Student: The target is a bacterial RelE/ParE family toxin from a type II toxin-antitoxin system.

Target sequence: MSYRIEWLRSAVRELNALPVPVAMRIGEAVGRLAEKPRPSGCKKLTGHKDLWRIRIGNYRVIYFIGDAIKLVRIEKVSDRKDAYR

Starting nanobody, numbered sequentially along the chain: QVQLQESGGGLVQAGGSLRLSCAASGSTGRIDFYGWYRQAPGKQRELVAAIRINGETYYANSVKGRFTISRDNAANTVYLQMNSLKPEDTAVYYCNVILNDPRSGLGYYWGQGTQVTVSS

The two are predicted to dock like this:
Amino acid sequence: MSYRIEWLRSAVRELNALPVPVAMRIGEAVGRLAEKPRPSGCKKLTGHKDLWRIRIGNYRVIYFIGDAIKLVRIEKVSDRKDAYR
Amino acid sequence: QVQLQESGGGLVQAGGSLRLSCAASGSTGRIDFYGWYRQAPGKQRELVAAIRINGETYYANSVKGRFTISRDNAANTVYLQMNSLKPEDTAVYYCNVILNDPRSGLGYYWGQGTQVTVSS
């Protein structure tokens, strides 16, 4: 039922570089992925199997979903302008 | 596992003060953020105040100048000093942490909540 949330170390650093209220909003949104890994407004990324994206304000979170092992792994947190870095 | 224990809630007259505390125990991870949220009946939970491990703070506009967040990193404890309380501050107050666990990355944990009731 509930998915385990893991974070790449680079994604942790990206979150910690954000303003406090943005970081807290993203943390809350990521926490909800444990119960609903494909929330309203999520998008599957083209060219990457099992990668997904949600948006929080001007930021996006890119994550992997492994349904068989009940895993969500947070891979990138970025401003919309830095999404390709 | 992380356990969060809130205290300091209660009933207070408008204009009064309360100090909330939340102690984190359990896992060996480092707490990167503490937050205080509140939820009034029939309303969505809202972020009231937050503090980053480096001391950077955030306050919701509705509480600026009246509420002060602080923490004691050695005790893994966050505080919310609430002054000049108004009836609209009545809510259940929840502490929340974002914990940096070297194994899994960030963990997101909530307390059970403490009731704050402000009478006119």

All structures and outcomes here are computed predictions, not laboratory measurements.

The first round puts arginine in place of the binder's Asn100. What happens?

Tutor: Asn100, in CDR3, only grazes the target's Val12 and Asn16. The mutation comes out ahead in the prediction and becomes the template, the design that further mutations build on. Arg100 rests against Val12, probably because its longer side chain offers more nonpolar surface.

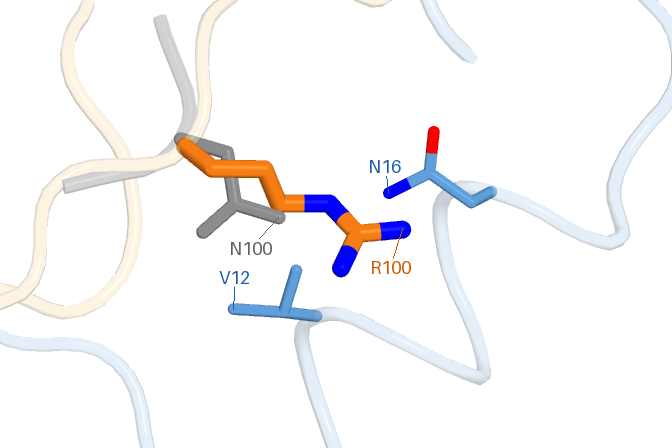
Arginine (orange) in place of Asn100 (gray), with target Val12 and Asn16 (blue). These views use one predicted model apiece and draw its polar contacts as dashes; some don't hold up in repeat predictions, and the text doesn't count them.

Student: What about leucine in place of Phe33, in CDR1?

Tutor: Phe33 lies against target Asn16, Val20, Ala23 and Met24. The modelled interaction gets weaker, so phenylalanine stays. Leucine keeps only Val20 and Met24, and the binder's Ala50 loses Met24. The smaller side chain seems to underfill this largely hydrophobic patch.

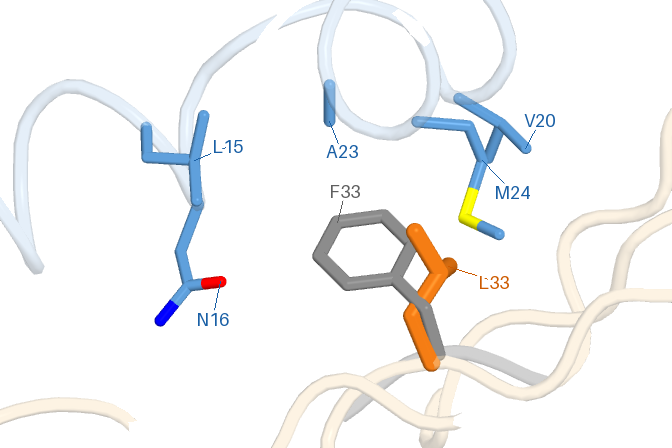
Leucine in place of Phe33, with target Leu15, Asn16, Val20, Ala23 and Met24.

Student: And glycine in place of Asp32, next door?

Tutor: Asp32 touches target Asn16 and hydrogen-bonds to it. This mutation underperforms in silico and is dropped. Glycine makes no lasting contact, although the binder's Leu106 gains target Leu15. Losing the side chain or loosening the loop could account for the cost.

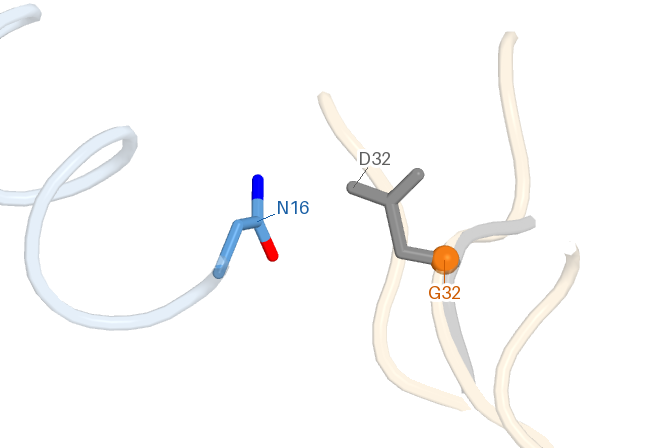
Glycine in place of Asp32, with target Asn16.

Student: Next come tryptophan in place of Tyr34, phenylalanine in place of Tyr58, glycine in place of Arg100 and proline in place of Tyr108.

Tutor: Tyr34 grazes target Met24, and Arg100 touches target Val12. Tyr58, in CDR2, meets target Val20 and Pro21 and hydrogen-bonds to Arg25. Tyr108, in CDR3, covers target Gly27, Glu28 and Gly31, bonding to Glu28's backbone. The combination comes out behind in the prediction, and the template stands. The bonds to Arg25 and Glu28 disappear, while Gly100 and Trp34 only skim the target. Those missing bonds may matter, but no single mutation can be blamed.

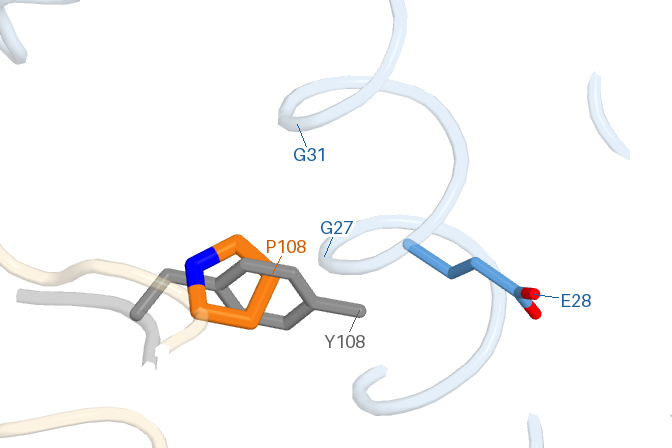
Proline in place of Tyr108, with target Gly27, Glu28 and Gly31.

Student: How does threonine in place of Leu106 fare?

Tutor: Leu106, in CDR3, nestles against target Trp7 and Val12. The mutation is predicted to diminish binding sharply, so leucine remains. The variant has no reliable pose to inspect, but a short, polar side chain plausibly suits those hydrophobic neighbours poorly.

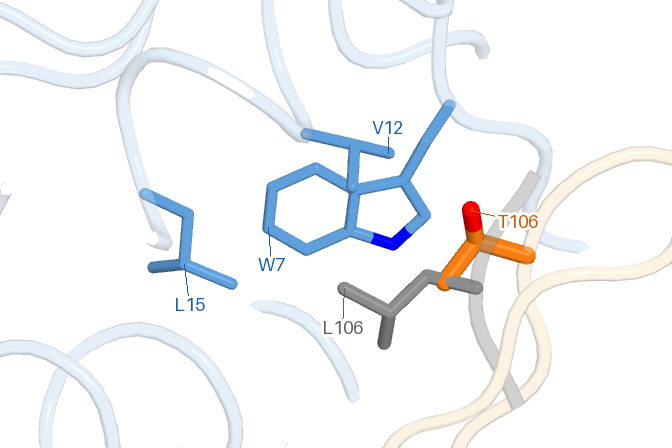
Threonine in place of Leu106, with target Trp7, Val12 and Leu15.

Student: What of alanine in place of Gly107, with glutamine in place of Tyr108?

Tutor: Gly107 has no consistent partner, while Tyr108 still covers target Gly27, Glu28 and Gly31. The pair outperforms in silico and becomes the template. Gln108 hydrogen-bonds to Gly27's backbone, and the binder's framework Tyr37 now meets Glu28. Ala107 finds no partner either, though it might stiffen the loop. Either mutation could be responsible.

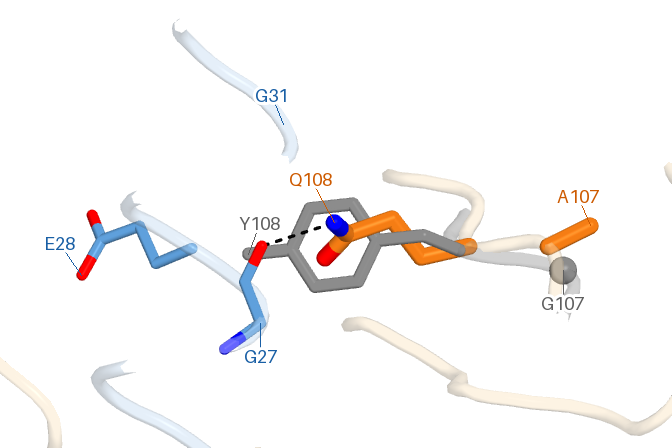
Glutamine in place of Tyr108 and alanine in place of Gly107, with target Gly27, Glu28 and Gly31.

Student: Now lysine in place of Arg52, together with threonine in place of Leu106?

Tutor: Arg52, in CDR2, hydrogen-bonds to the backbone of target Asn16 and Leu18 and touches Val20. Leu106 meets target Trp7 and Val12. The modelled interaction gets weaker, and neither mutation is kept. Lysine preserves the backbone bonds; threonine touches Trp7 and bonds with it backbone to backbone, but loses Val12. The pose shifts, breaking binder Asp32's bond to Asn16 and framework Arg45's salt bridge to target Glu28, so the cost may be spread across the interface.

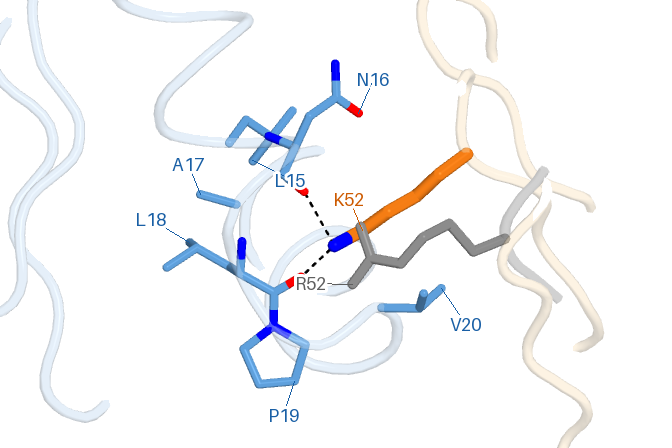
Lysine in place of Arg52, with target residues Leu15 through Val20.

Student: What follows from glutamate in place of Asp32 and proline in place of Ser104?

Tutor: Asp32 bonds to target Asn16. Ser104, in CDR3, touches target Glu6 and forms a backbone-to-backbone hydrogen bond with Trp7. This variant comes out far behind in the prediction and is discarded. Glu32 touches Asn16 without bonding, Pro104 has no stable contact, and binder Leu106 loses target Trp7 and Val12, though binder Asp101 gains a salt bridge to target Arg9. Proline restricts the backbone and lacks an amide hydrogen, so it may disrupt pairing with the target's strand.

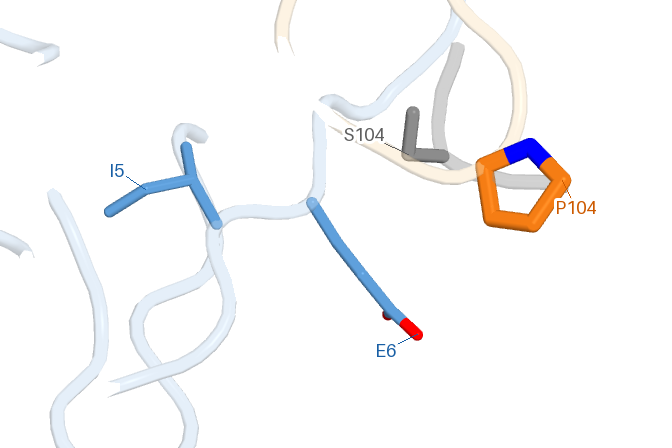
Proline in place of Ser104, with target Ile5 and Glu6.

Student: And leucine in place of Phe33, with glycine in place of Ser104?

Tutor: Phe33 covers the patch around target Met24, while Ser104 pairs with target Trp7. Predicted binding diminishes greatly, leaving the template unchanged. Leu33 retains only Met24, and Gly104 loses the pairing, merely brushing target Val12. Leucine alone does less harm in an earlier template, which suggests that a floppier CDR3 adds to the damage.

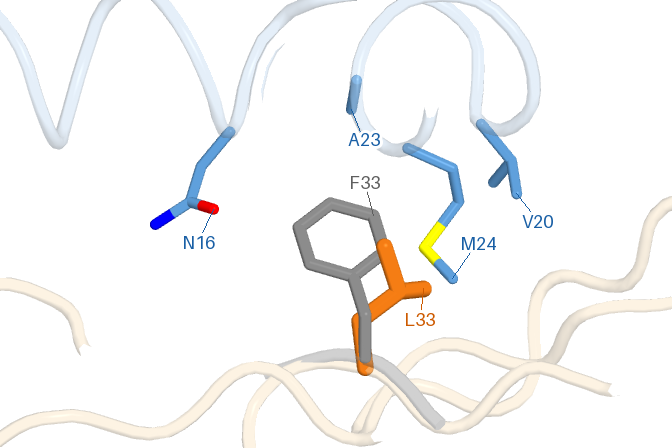
Leucine in place of Phe33, with target Asn16, Val20, Ala23 and Met24.

Student: This round has glycine in place of Asp32, aspartate in place of Glu56, histidine in place of Tyr58 and glycine in place of Asn96.

Tutor: Asp32 bonds to target Asn16, Glu56 touches target Val20, Tyr58 engages target Val20, Pro21 and Arg25, and Asn96 skims target Met24. The set underperforms badly in silico and is dropped. Its placement is too uncertain for contacts to explain why, though trimming several interface side chains together may remove too much support.

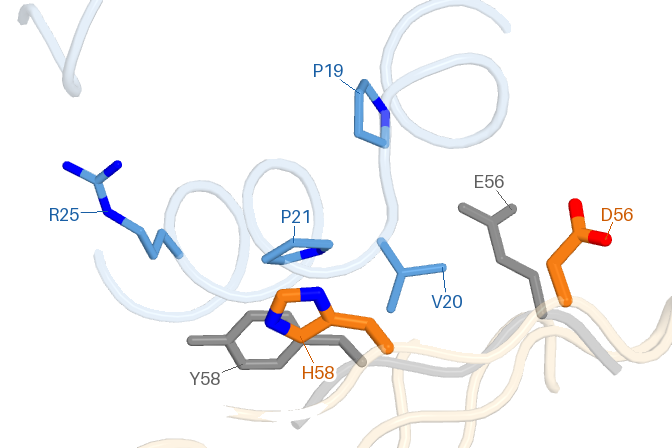
Histidine in place of Tyr58 and aspartate in place of Glu56, with target Pro19, Val20, Pro21 and Arg25.

Student: How about lysine in place of Tyr58 and methionine in place of Leu106?

Tutor: Tyr58 lies on target Val20 and Pro21 and bonds to Arg25; Leu106 sits against target Trp7 and Val12. The modelled interaction gets much weaker, so both original residues stay. No dependable pose emerges. One guess is that lysine sacrifices the ring's packing while bringing positive charge near Arg25.

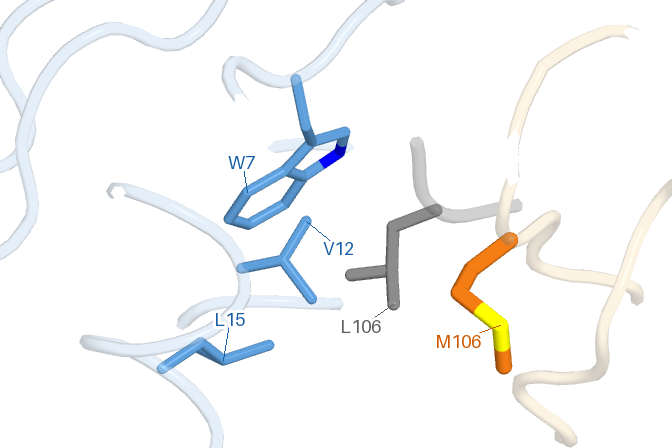
Methionine in place of Leu106, with the variant overlaid on the earlier design's pose, beside target Trp7, Val12 and Leu15.

Student: Next are leucine in place of Asp32, asparagine in place of Ile53, threonine in place of Ser104 and leucine in place of Gly105.

Tutor: Asp32 bonds to target Asn16, and Ile53 has no regular partner. Ser104 engages target Glu6 and Trp7, while Gly105 hardly reaches target Trp7 and Val12. Together, the mutations are predicted to boost binding, and all enter the template. Thr104 keeps serine's contacts and adds target Ile5, and Leu105 settles against target Trp7 and Arg9. Leu32 only grazes Asn16, which gains a hydrogen bond from binder Arg52, and Asn53 stays unengaged. Fuller packing along the target's strand is a plausible cause, though no mutation is isolated.

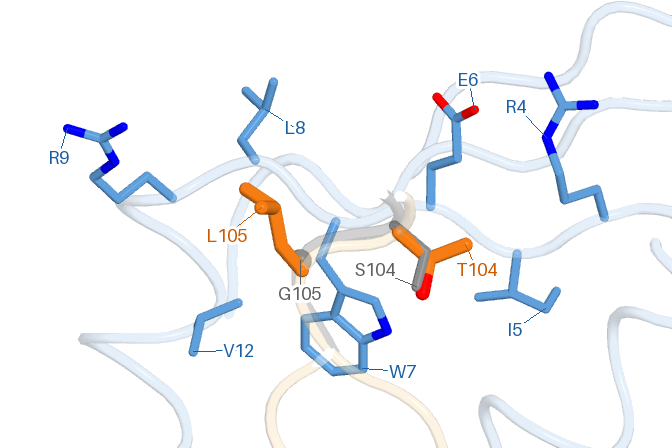
Threonine in place of Ser104 and leucine in place of Gly105, with target Arg4 through Arg9 and Val12.

Student: What happens with serine in place of Thr104 and methionine in place of Leu106?

Tutor: Thr104 engages target Ile5, Glu6 and Trp7, and Leu106 touches target Trp7 and Val12. The pair comes out behind in the prediction and is set aside. Serine keeps the backbone bond but loses Ile5, and binder Tyr58 loses its bond to target Arg25. Methionine additionally reaches target Leu15, apparently without making up for those losses.

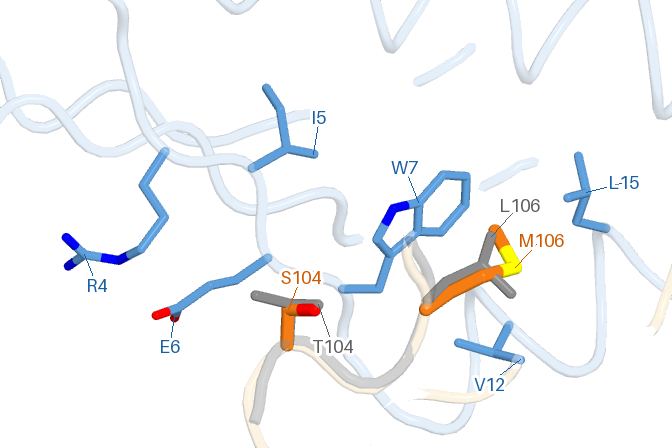
Serine in place of Thr104 and methionine in place of Leu106, with target Arg4 through Trp7, Val12 and Leu15.

Student: And lysine in place of Arg52, with phenylalanine in place of Leu106?

Tutor: Arg52 bonds to target Asn16 and Leu18, and Leu106 still meets target Trp7 and Val12. This variant underperforms heavily in silico, so the template holds. Lysine's hydrogen bonding is reduced to Asn16's backbone. Phe106 adds target Leu15, but binder Thr104 loses target Ile5 and binder Leu105 loses Trp7. The ring may displace its neighbours, while lysine seems a poor substitute for arginine's broad bonding group.

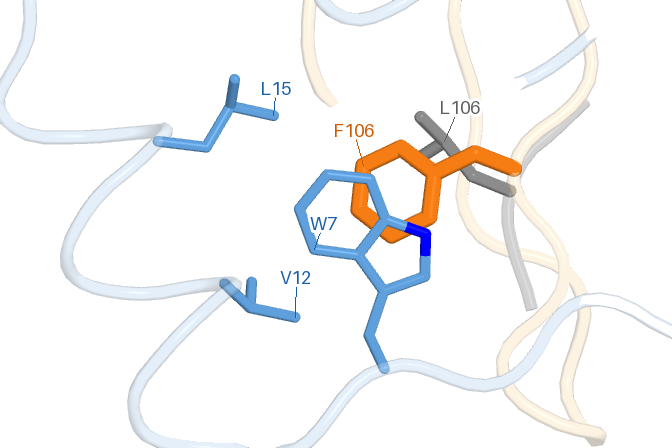
Phenylalanine in place of Leu106, with the old binder overlaid on the new pose, beside target Trp7, Val12 and Leu15.

Student: What about tryptophan in place of Phe33 and serine in place of Tyr34?

Tutor: In this template, Phe33 touches target Val20, Ala23 and Met24, and Tyr34 just brushes Met24. Predicted binding diminishes steeply, and neither mutation carries forward. Trp33 extends to target Leu15 and Asn16, Ser34 still brushes Met24, and binder Tyr58 loses its bond to target Arg25. The contacts hardly explain so large a drop; tryptophan might crowd the site, or Tyr34 might support the nanobody's own structure.

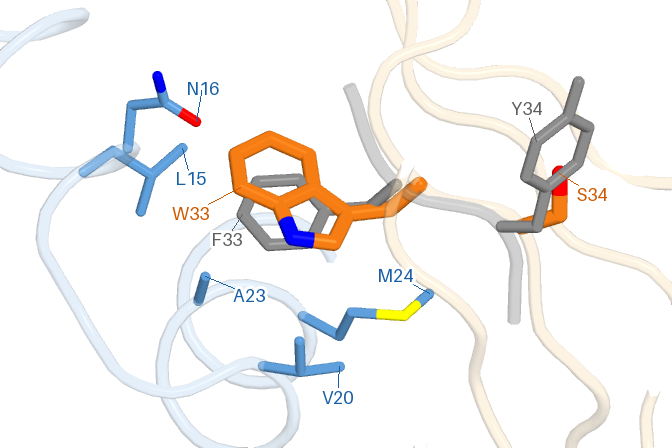
Tryptophan in place of Phe33 and serine in place of Tyr34, with target Leu15, Asn16, Val20, Ala23 and Met24.

Student: How does leucine in place of Gln108 do?

Tutor: Gln108 hydrogen-bonds to the backbone of target Gly27. The prediction comes out about level, so glutamine stays. Leucine leans on Gly27 without the bond, suggesting that packing can substitute for it here.

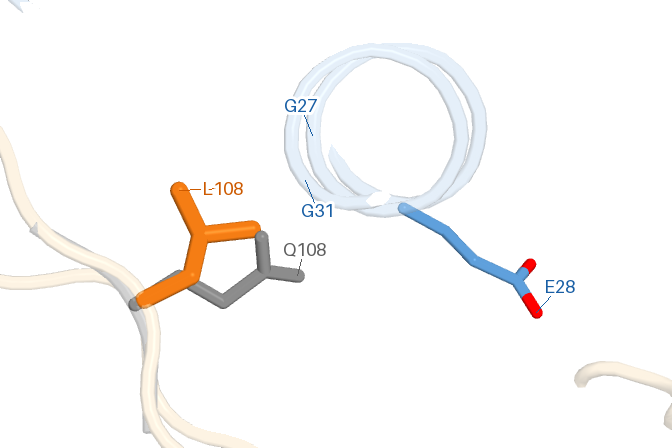
Leucine in place of Gln108, with target Gly27, Glu28 and Gly31.

Student: Which design is best overall?

Tutor: The template from round twelve, which far outperforms the start in silico and has a confidently predicted interface. It carries Leu32, Asn53, Arg100, Thr104, Leu105, Ala107 and Gln108.

Its sequence: QVQLQESGGGLVQAGGSLRLSCAASGSTGRILFYGWYRQAPGKQRELVAAIRNNGETYYANSVKGRFTISRDNAANTVYLQMNSLKPEDTAVYYCNVILRDPRTLLAQYWGQGTQVTVSS

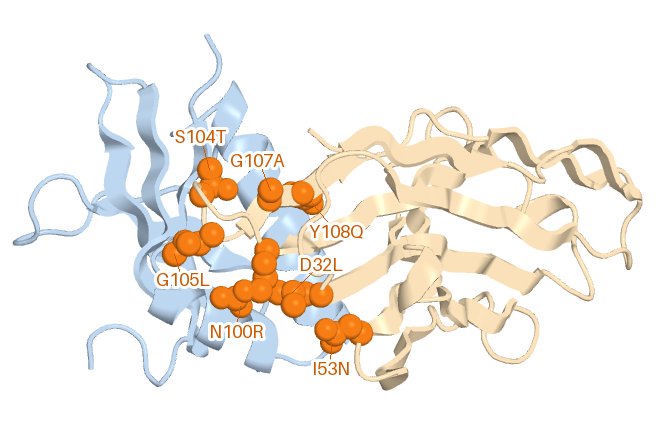
The whole final complex, with the target pale blue, the binder pale orange and side chains that differ from the start as orange spheres.

Student: So what does this target want from a binder?

Tutor: The predictions favor hydrophobic cover over the target's helical Val20, Pro21, Ala23 and Met24. The binder's aromatic Phe33 and Tyr58 supply it, along with Tyr37, Leu47, Ala50 and Ile98. Around that patch, they favor polar partners: Arg52 for target Asn16 and Leu18, Tyr58 for target Arg25, and Arg45 for target Glu28.

Along the target's strand, they favor a CDR3 that pairs its backbone with Trp7 and packs around it, using threonine at 104 and leucines at 105 and 106. Position 108 accepts glutamine or leucine about equally.

They disfavor leucine at 33, glycine at 32 and threonine at 106. Judging only from combined mutations, it also seems best to avoid proline or glycine at 104, tryptophan at 33, methionine or phenylalanine at 106, and replacements for Arg52 or Tyr58. A side chain that reaches more of the target does not necessarily improve predicted binding, particularly when established contacts are lost elsewhere.